The binder covers a mixed surface on a PemK/MazF family toxin from Gordonia, the toxin of a type II toxin-antitoxin system. Strands contribute tryptophans and arginines, a short helix presents a proline and a glutamate, and a long loop trails toward the C-terminus. The binder is a nanobody, numbered sequentially along its chain. Every structure here is computed, and every effect on binding reflects a prediction model's assessment of the interface rather than a measurement.

Target sequence: MFEWDLWPDRRTLRLCEPPRAVVVDMSVLDPTAGRPVGFAPSQVSLRVRAFGVRVEREMPARLVAWLQLCDGQWRALCELPIQSVNGVSRATVTLWVPPEAMRLPADSRTMP

Starting nanobody: EVQLVESGGGLVQAGGSLRLSCVASGITIKDLAMAWYRQPPGNERDWVATIFGGSTNYADSVKGRFTVSRDNAKNTLYLQMNSLEPEDTATYYCWDLINNIWGQGTLVTVSS

This is the structural model for those sequences.
């Protein structure tokens, strides 16, 4: 639920109804995203490697809105499912991503 | 009545150049995130480039060869394609990421 101004021609929030499946290129946000687990420093315990959050280069998300920042730039408000490497821990996080990080899912790429 | 209309596609020999145009009507593209995608024959639609404000971002396969730009006075998005390769053969689409509006596509064929 959003509490937003009602200015019709200049809204800084644009909802996606229904939310749209997208893919986020995580390397735009974090250049180390999607590196293999073995790349991590040698001090990372086996417990952390198994129970830590898996971060892929490309991660599926739901685009729920576009937000306009005070400098005029837009950000995609995305709900991003995350899980541990071993899959036993799960959550959904909400991120503000720049437009250049957003991609189409593979299955929607087969249609014009 | 919002439309994006691509043009400029055609047949070109490898090593050649083309400039694609995407003319917008019913919306102003000045402050929008816009992208080019391409769909090779029988394949999924792939990301090519994104422009947002003064920021541009390109797929690795086209970096250094393709340039996205826009002319706000003409409400037109461009894709300059240089050093074309047969692998660039595809239908090219422009996309308004904010409003989720696609053009009809323009076919580019690169012959060896």

At the start, the nanobody's CDR3 lies against target R14, R20, W66 and W74, while CDR1 and CDR2 reach the helix at target P99 and E100. Framework residues meet the loop around target L104. Each mutant is compared with the parent sequence, meaning the best design so far, and all replacements are in the nanobody.

The first mutant combines I98->W and N99->W in CDR3. In the parent, I98 rests against target W66 and W74, and N99 donates or accepts a hydrogen bond at target R14. The modelled interaction gets much weaker, and the model cannot place the nanobody reliably. Two adjacent tryptophans may be too bulky here.

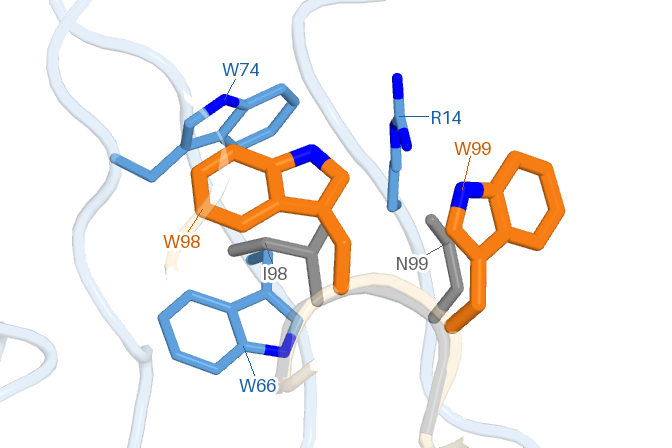
I98->W and N99->W overlaid on the parent's pose near target R14, W66 and W74, with old side chains gray, new ones orange and target residues blue. These views use one predicted model apiece and draw its polar contacts as dashes; the discussion ignores those that don't recur across predictions.

Next come K30->G, F52->L and N100->T. K30 has no lasting contact, F52 in CDR2 leans on target Q73 and W74, and N100 touches and hydrogen-bonds to target R20. This is a far poorer predicted binder, with no dependable pose. Two contact residues change together, so neither can be singled out.

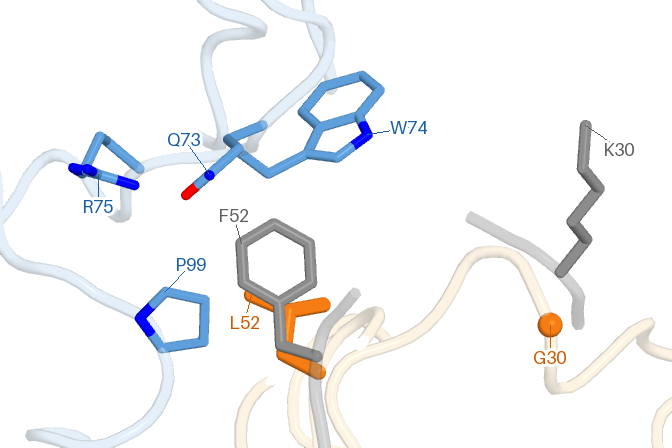
F52->L and K30->G, with target Q73, W74, R75 and P99.

L32->Q and T50->V alter peripheral contacts: L32 in CDR1 grazes target R14, and T50 in CDR2 grazes target E100. Predicted affinity decreases. Q32 makes no persistent contact, V50 settles against target E100, and nanobody W102 picks up target P112. These added contacts do not explain the decline.

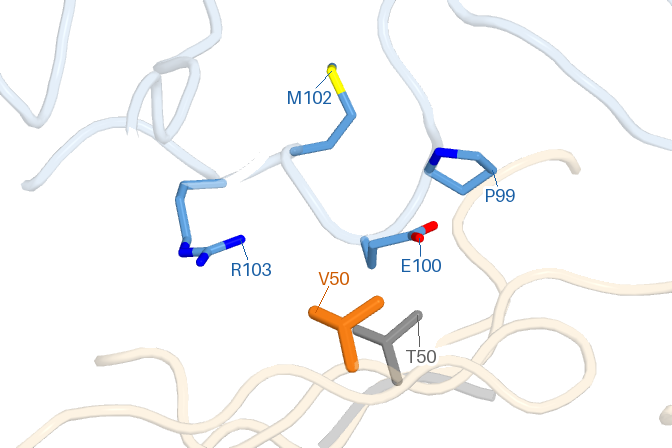
T50->V beside target P99, E100, M102 and R103.

Another mutant carries T50->W, L97->N and N99->S. T50 skims target E100 and N99 bonds to target R14, while L97 in CDR3 sits against target W66 and M102 and hydrogen-bonds to W66 through its backbone. By the model, it is much less likely to bind, and its placement is uncertain. Polar asparagine probably suits that hydrophobic patch poorly, although the other replacements may contribute.

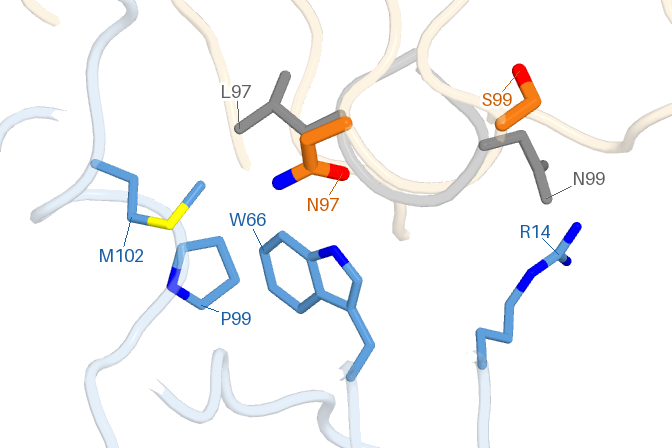
L97->N and N99->S, with target R14, W66, P99 and M102.

D31->E, A33->V and N100->Q each enlarge a side chain modestly. In CDR1, D31 brushes target W74 and A33 contacts target P99; N100 bonds to target R20. The modelled interaction gets weaker. No trustworthy pose emerges, so crowding at these contacts is only a possible cause.

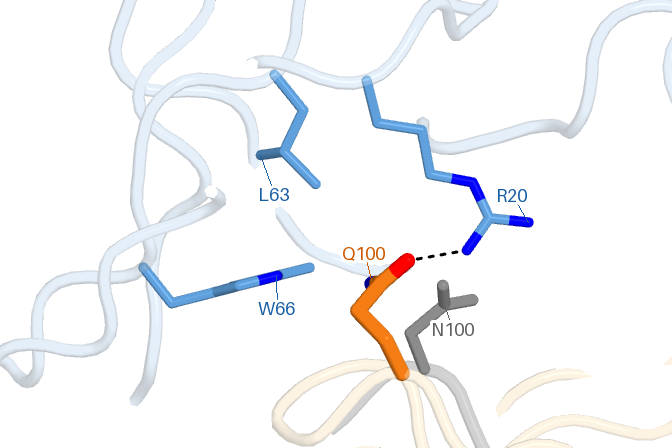
N100->Q near target R20, L63 and W66.

T50->M and N57->Y both change CDR2 beside target E100, which T50 touches lightly and N57 more fully. Predicted affinity falls sharply, and the model finds no convincing arrangement. Two larger, more hydrophobic residues may fit badly around an acidic side chain.

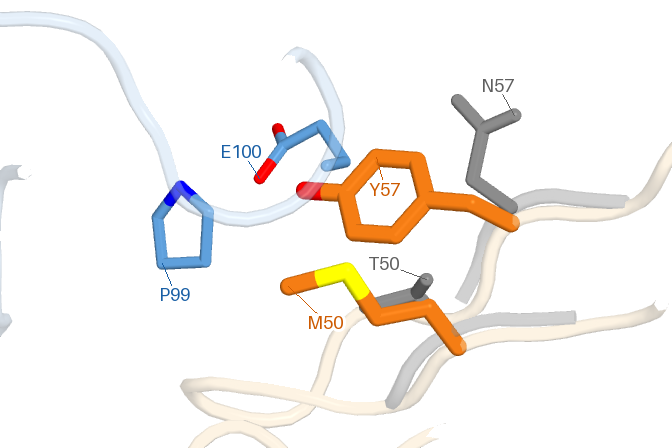
N57->Y and T50->M overlaid on the parent's pose, with target P99 and E100.

Back in CDR3, I98->D and N100->G replace the isoleucine against target W66 and W74 and the asparagine bonded to target R20. The result is a much poorer predicted binder whose position is unresolved. Burying a charge against tryptophans is probably costly, and glycine has no side chain to offer the arginine.

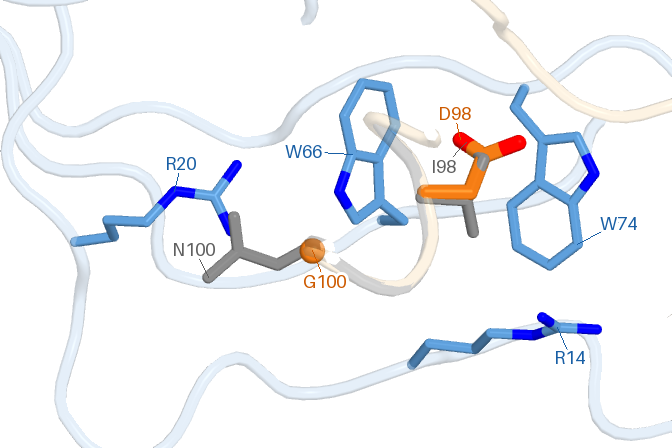
I98->D and N100->G overlaid on the parent's pose, with target R14, R20, W66 and W74.

I98->T and N100->T change the same contacts, with the target's tryptophan pair and R20 respectively. The modelled interaction becomes far weaker, again without a reliable pose. Threonine branches like isoleucine but is smaller and more polar, so it may cover the rings less well; the effect of T100 cannot be separated.

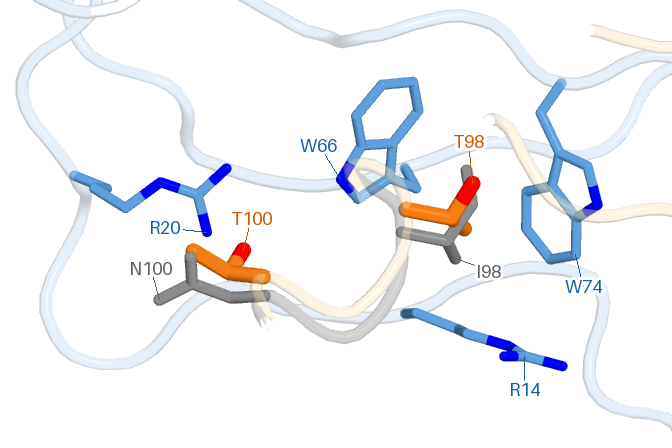
I98->T and N100->T overlaid on the parent's pose, with target R14, R20, W66 and W74.

With I98->G and N99->R, the residues replaced are those meeting target W66 and W74 and target R14. The model rates this mutant much less likely to bind and cannot settle on a placement. Glycine removes the hydrophobic side chain, and the new arginine may repel target R14.

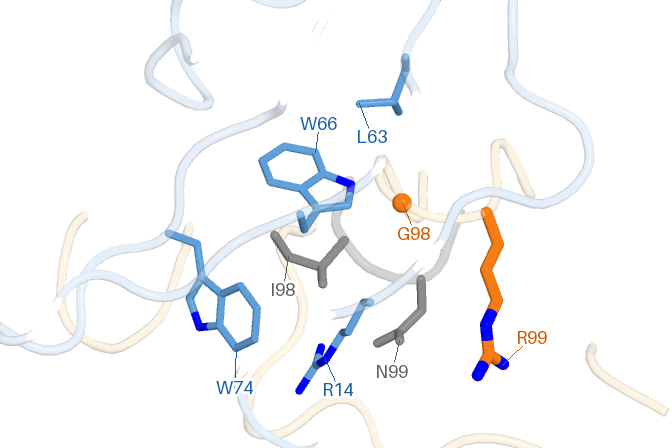
I98->G and N99->R among target R14, L63, W66 and W74.

N57->S shortens a residue lying against target E100, and N99->P replaces the hydrogen-bond partner of target R14. Predicted affinity drops steeply, leaving no credible pose. Proline restricts the backbone and could distort CDR3, but serine may share responsibility.

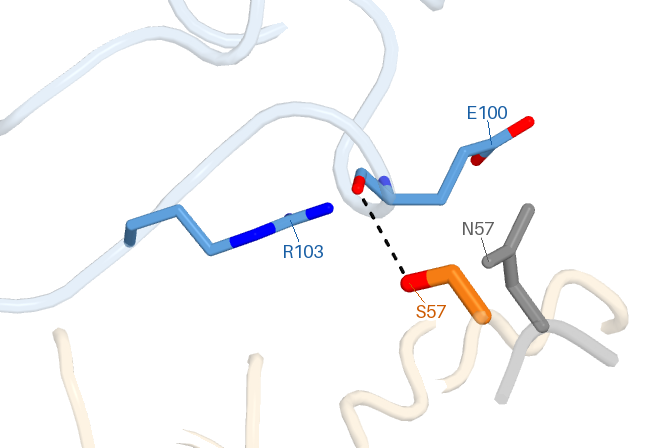
N57->S, with target E100 and R103.

The next mutant joins K30->T, G54->H and L97->M. Neither K30 nor G54 contacts the target consistently, whereas L97 lies against target W66 and M102. The modelled interaction gets stronger, and all three replacements enter the parent sequence. M97 keeps the backbone hydrogen bond and side-chain contact with target W66, and now meets target P99 in place of M102. The pose shifts: nanobody S55 reaches target E100, nanobody N57 hydrogen-bonds to target D25 and the E100 backbone, and nanobody N100 stops resting on target R20. Flexible, hydrophobic methionine plausibly fits this patch well, though T30 and H54, which make no steady contacts, could act indirectly.

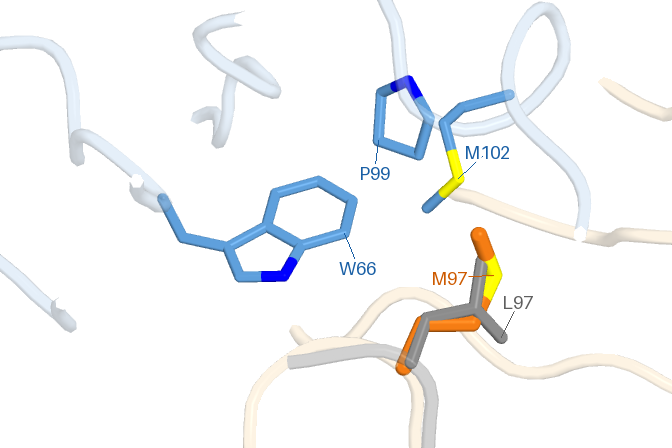
L97->M, with target W66, P99 and M102.

On this new parent come F52->S and N99->V. F52 currently contacts target Q73, W74 and P99, and N99 still bonds to target R14. This is a better predicted binder, so both replacements are kept. S52 hydrogen-bonds to target Q73 and stays against P99, while V99 only grazes target R14. Nanobody T50, W95 and N100 gain contacts with target P99, M102 and R20 respectively, although nanobody S55 loses target E100 and N57 loses target D25. A small hydroxyl-bearing residue may let CDR2 settle more comfortably, and the side-chain bond to target R14 appears dispensable.

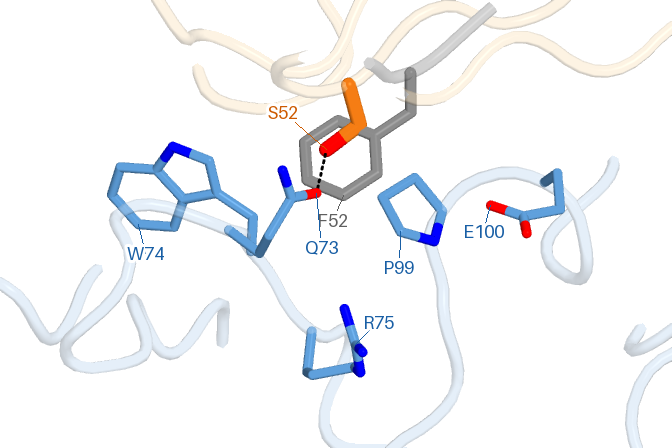
F52->S among target Q73, W74, R75, P99 and E100.

N57->H and I98->W follow, with N57 lying against target E100 and I98 now touching target R14, W66 and W74. Predicted affinity decreases. H57 adds a hydrogen bond to target E100, and W98 keeps its neighbours while bonding through its backbone to target R14. Elsewhere some contacts form, but nanobody D31 loses a backbone bond with target W74, and T50 and W95 lose target P99 and M102. The larger residues may gain locally at the expense of the overall fit.

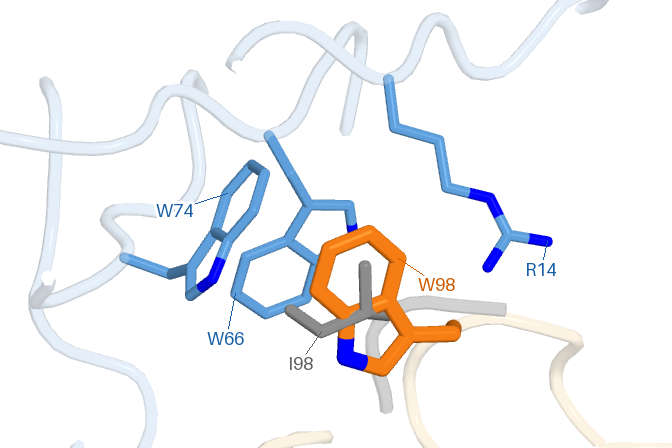
I98->W, with target R14, W66 and W74.

L32->F and S52->W introduce aromatic rings where L32 now contacts target W74 and S52 meets target Q73 and P99. The mutant is far less likely to bind, by the model, and has no well-defined pose. Size alone is an incomplete explanation, since position 52 previously held phenylalanine, but the two rings together may crowd this region.

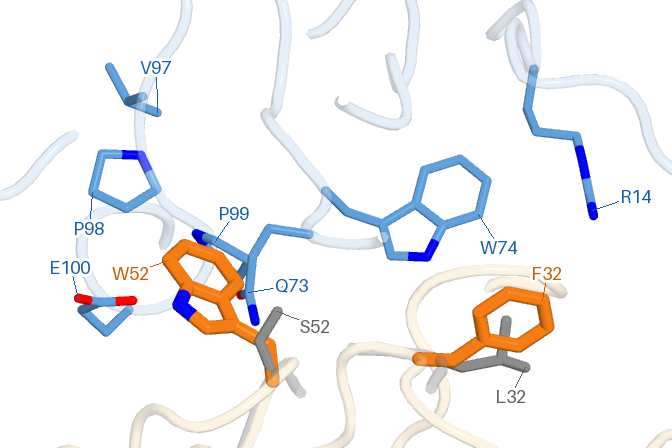
S52->W and L32->F overlaid on the parent's pose, with target residues including Q73, W74, P99 and E100.

T50->P, S52->Q and W95->N come together. T50 contacts target P99 and E100, S52 meets target Q73 and P99, and W95 in CDR3 covers target M102 and L104. The modelled interaction weakens greatly. P50 retains only target E100, Q52 just brushes that residue, and N95 hardly reaches target L104. Nanobody M97 leaves target P99 and gains L104 and R20. Losing hydrophobic cover over the helix and loop is a likely cause.

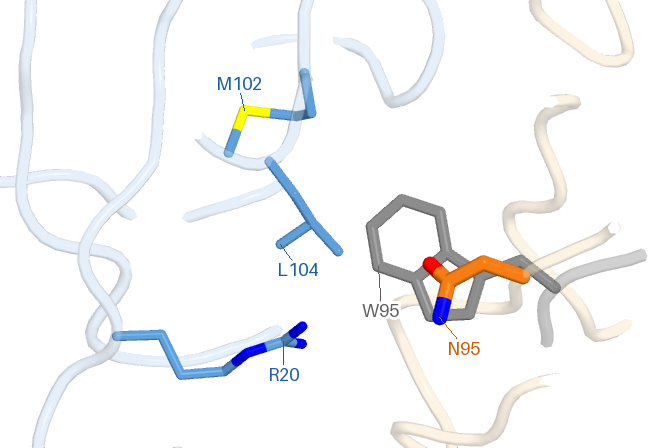
W95->N, with target R20, M102 and L104.

A33->F and M97->P alter two residues touching target P99; M97 also contacts target M102 and W66, bonding to the latter through its backbone. Predicted affinity is much lower, and the pose is uncertain. Proline lacks a backbone NH and could disrupt that bond, while phenylalanine may not fit in alanine's space.

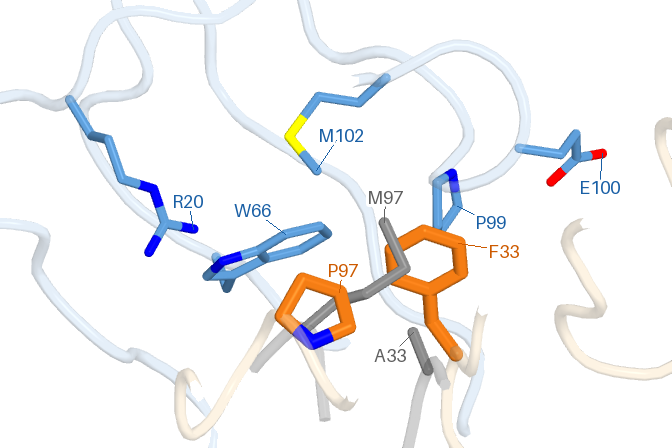
M97->P and A33->F, with target R20, W66, P99, E100 and M102.

I29->R changes a CDR1 residue with no regular target contact, and N100->D changes one resting against target R20. The model finds this mutant more likely to bind, and it becomes the parent sequence. D100 forms a salt bridge with target R20, while R29 stays out of steady contact. Nanobody S55 regains target E100 and E44 meets target D107, as a few contacts elsewhere lapse. Aspartate adds a complementary charge with almost no change in shape, making it the likelier contributor, though it is not tested alone.

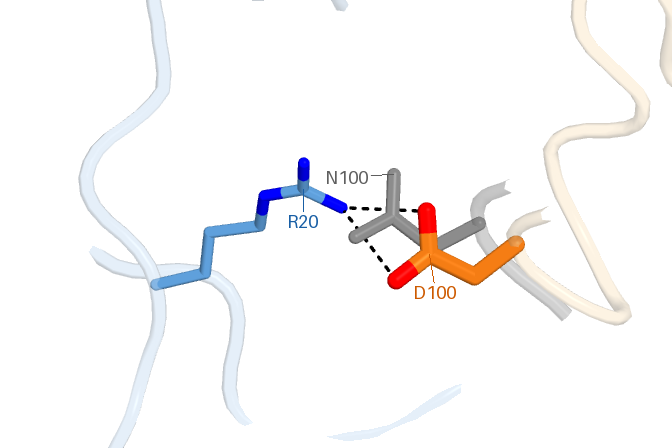
N100->D beside target R20.

T50->K and S52->D put charges into CDR2. T50 lies against target E100, while S52 now hydrogen-bonds to E100 and touches target P99. This is a far poorer predicted binder, which the model cannot position with confidence. Aspartate probably repels the glutamate, and lysine, despite its complementary charge, may be too long.

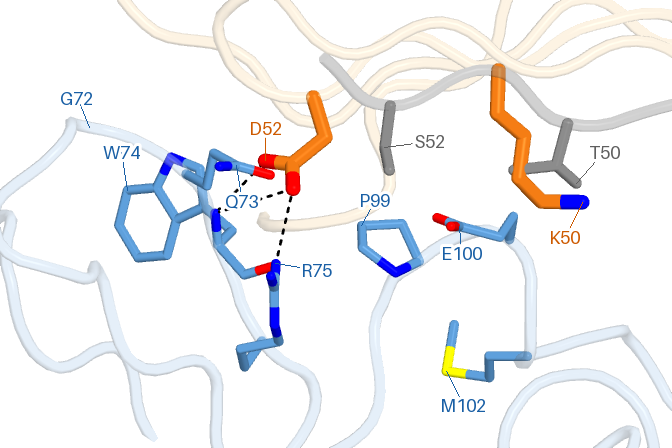
S52->D and T50->K, with target residues including Q73, W74, P99 and E100.

The best design overall carries I29->R, K30->T, F52->S, G54->H, L97->M, N99->V and N100->D. It is a far better predicted binder than the starting nanobody, and its interface is modelled with confidence.

Final nanobody: EVQLVESGGGLVQAGGSLRLSCVASGITRTDLAMAWYRQPPGNERDWVATISGHSTNYADSVKGRFTVSRDNAKNTLYLQMNSLEPEDTATYYCWDMIVDIWGQGTLVTVSS

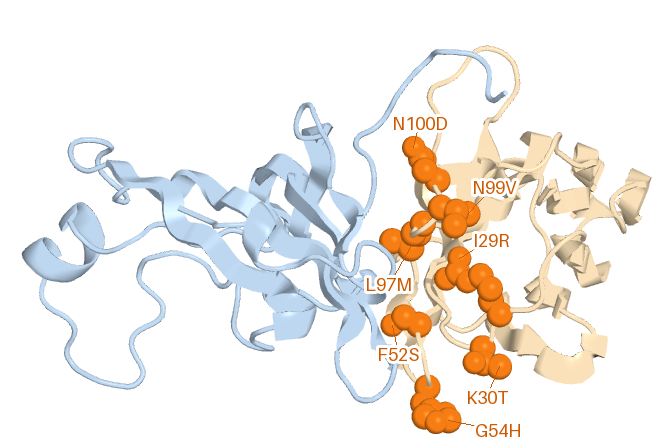
The final complex, with the target pale blue, the nanobody pale orange and side chains that differ from the start shown as orange spheres.

The predictions favor a hydrophobic centre with well-matched polar partners around it. In the nanobody, that means methionine at 97 against target W66 and P99, with its backbone hydrogen bond intact, isoleucine at 98 against target W66 and W74, and small alanine at 33 beside target P99. At the edges, they favor aspartate at 100 opposite target R20, and compact, neutral, polar residues around target E100: T50, S52, S55 and N57. Nanobody Y37, W95 and W102 cover target L104, while framework Q39 and R45 bond to the target's trailing loop, including a salt bridge from R45 to target D107; of these five, only W95 is ever varied.

Because replacements always come in groups, the warnings are inferences. The predictions argue against prolines at nanobody 97 or 99, small or polar residues at 95, 97 or 98, extra bulk at 33, 50, 57 or 98, and like charges facing target R14 or E100.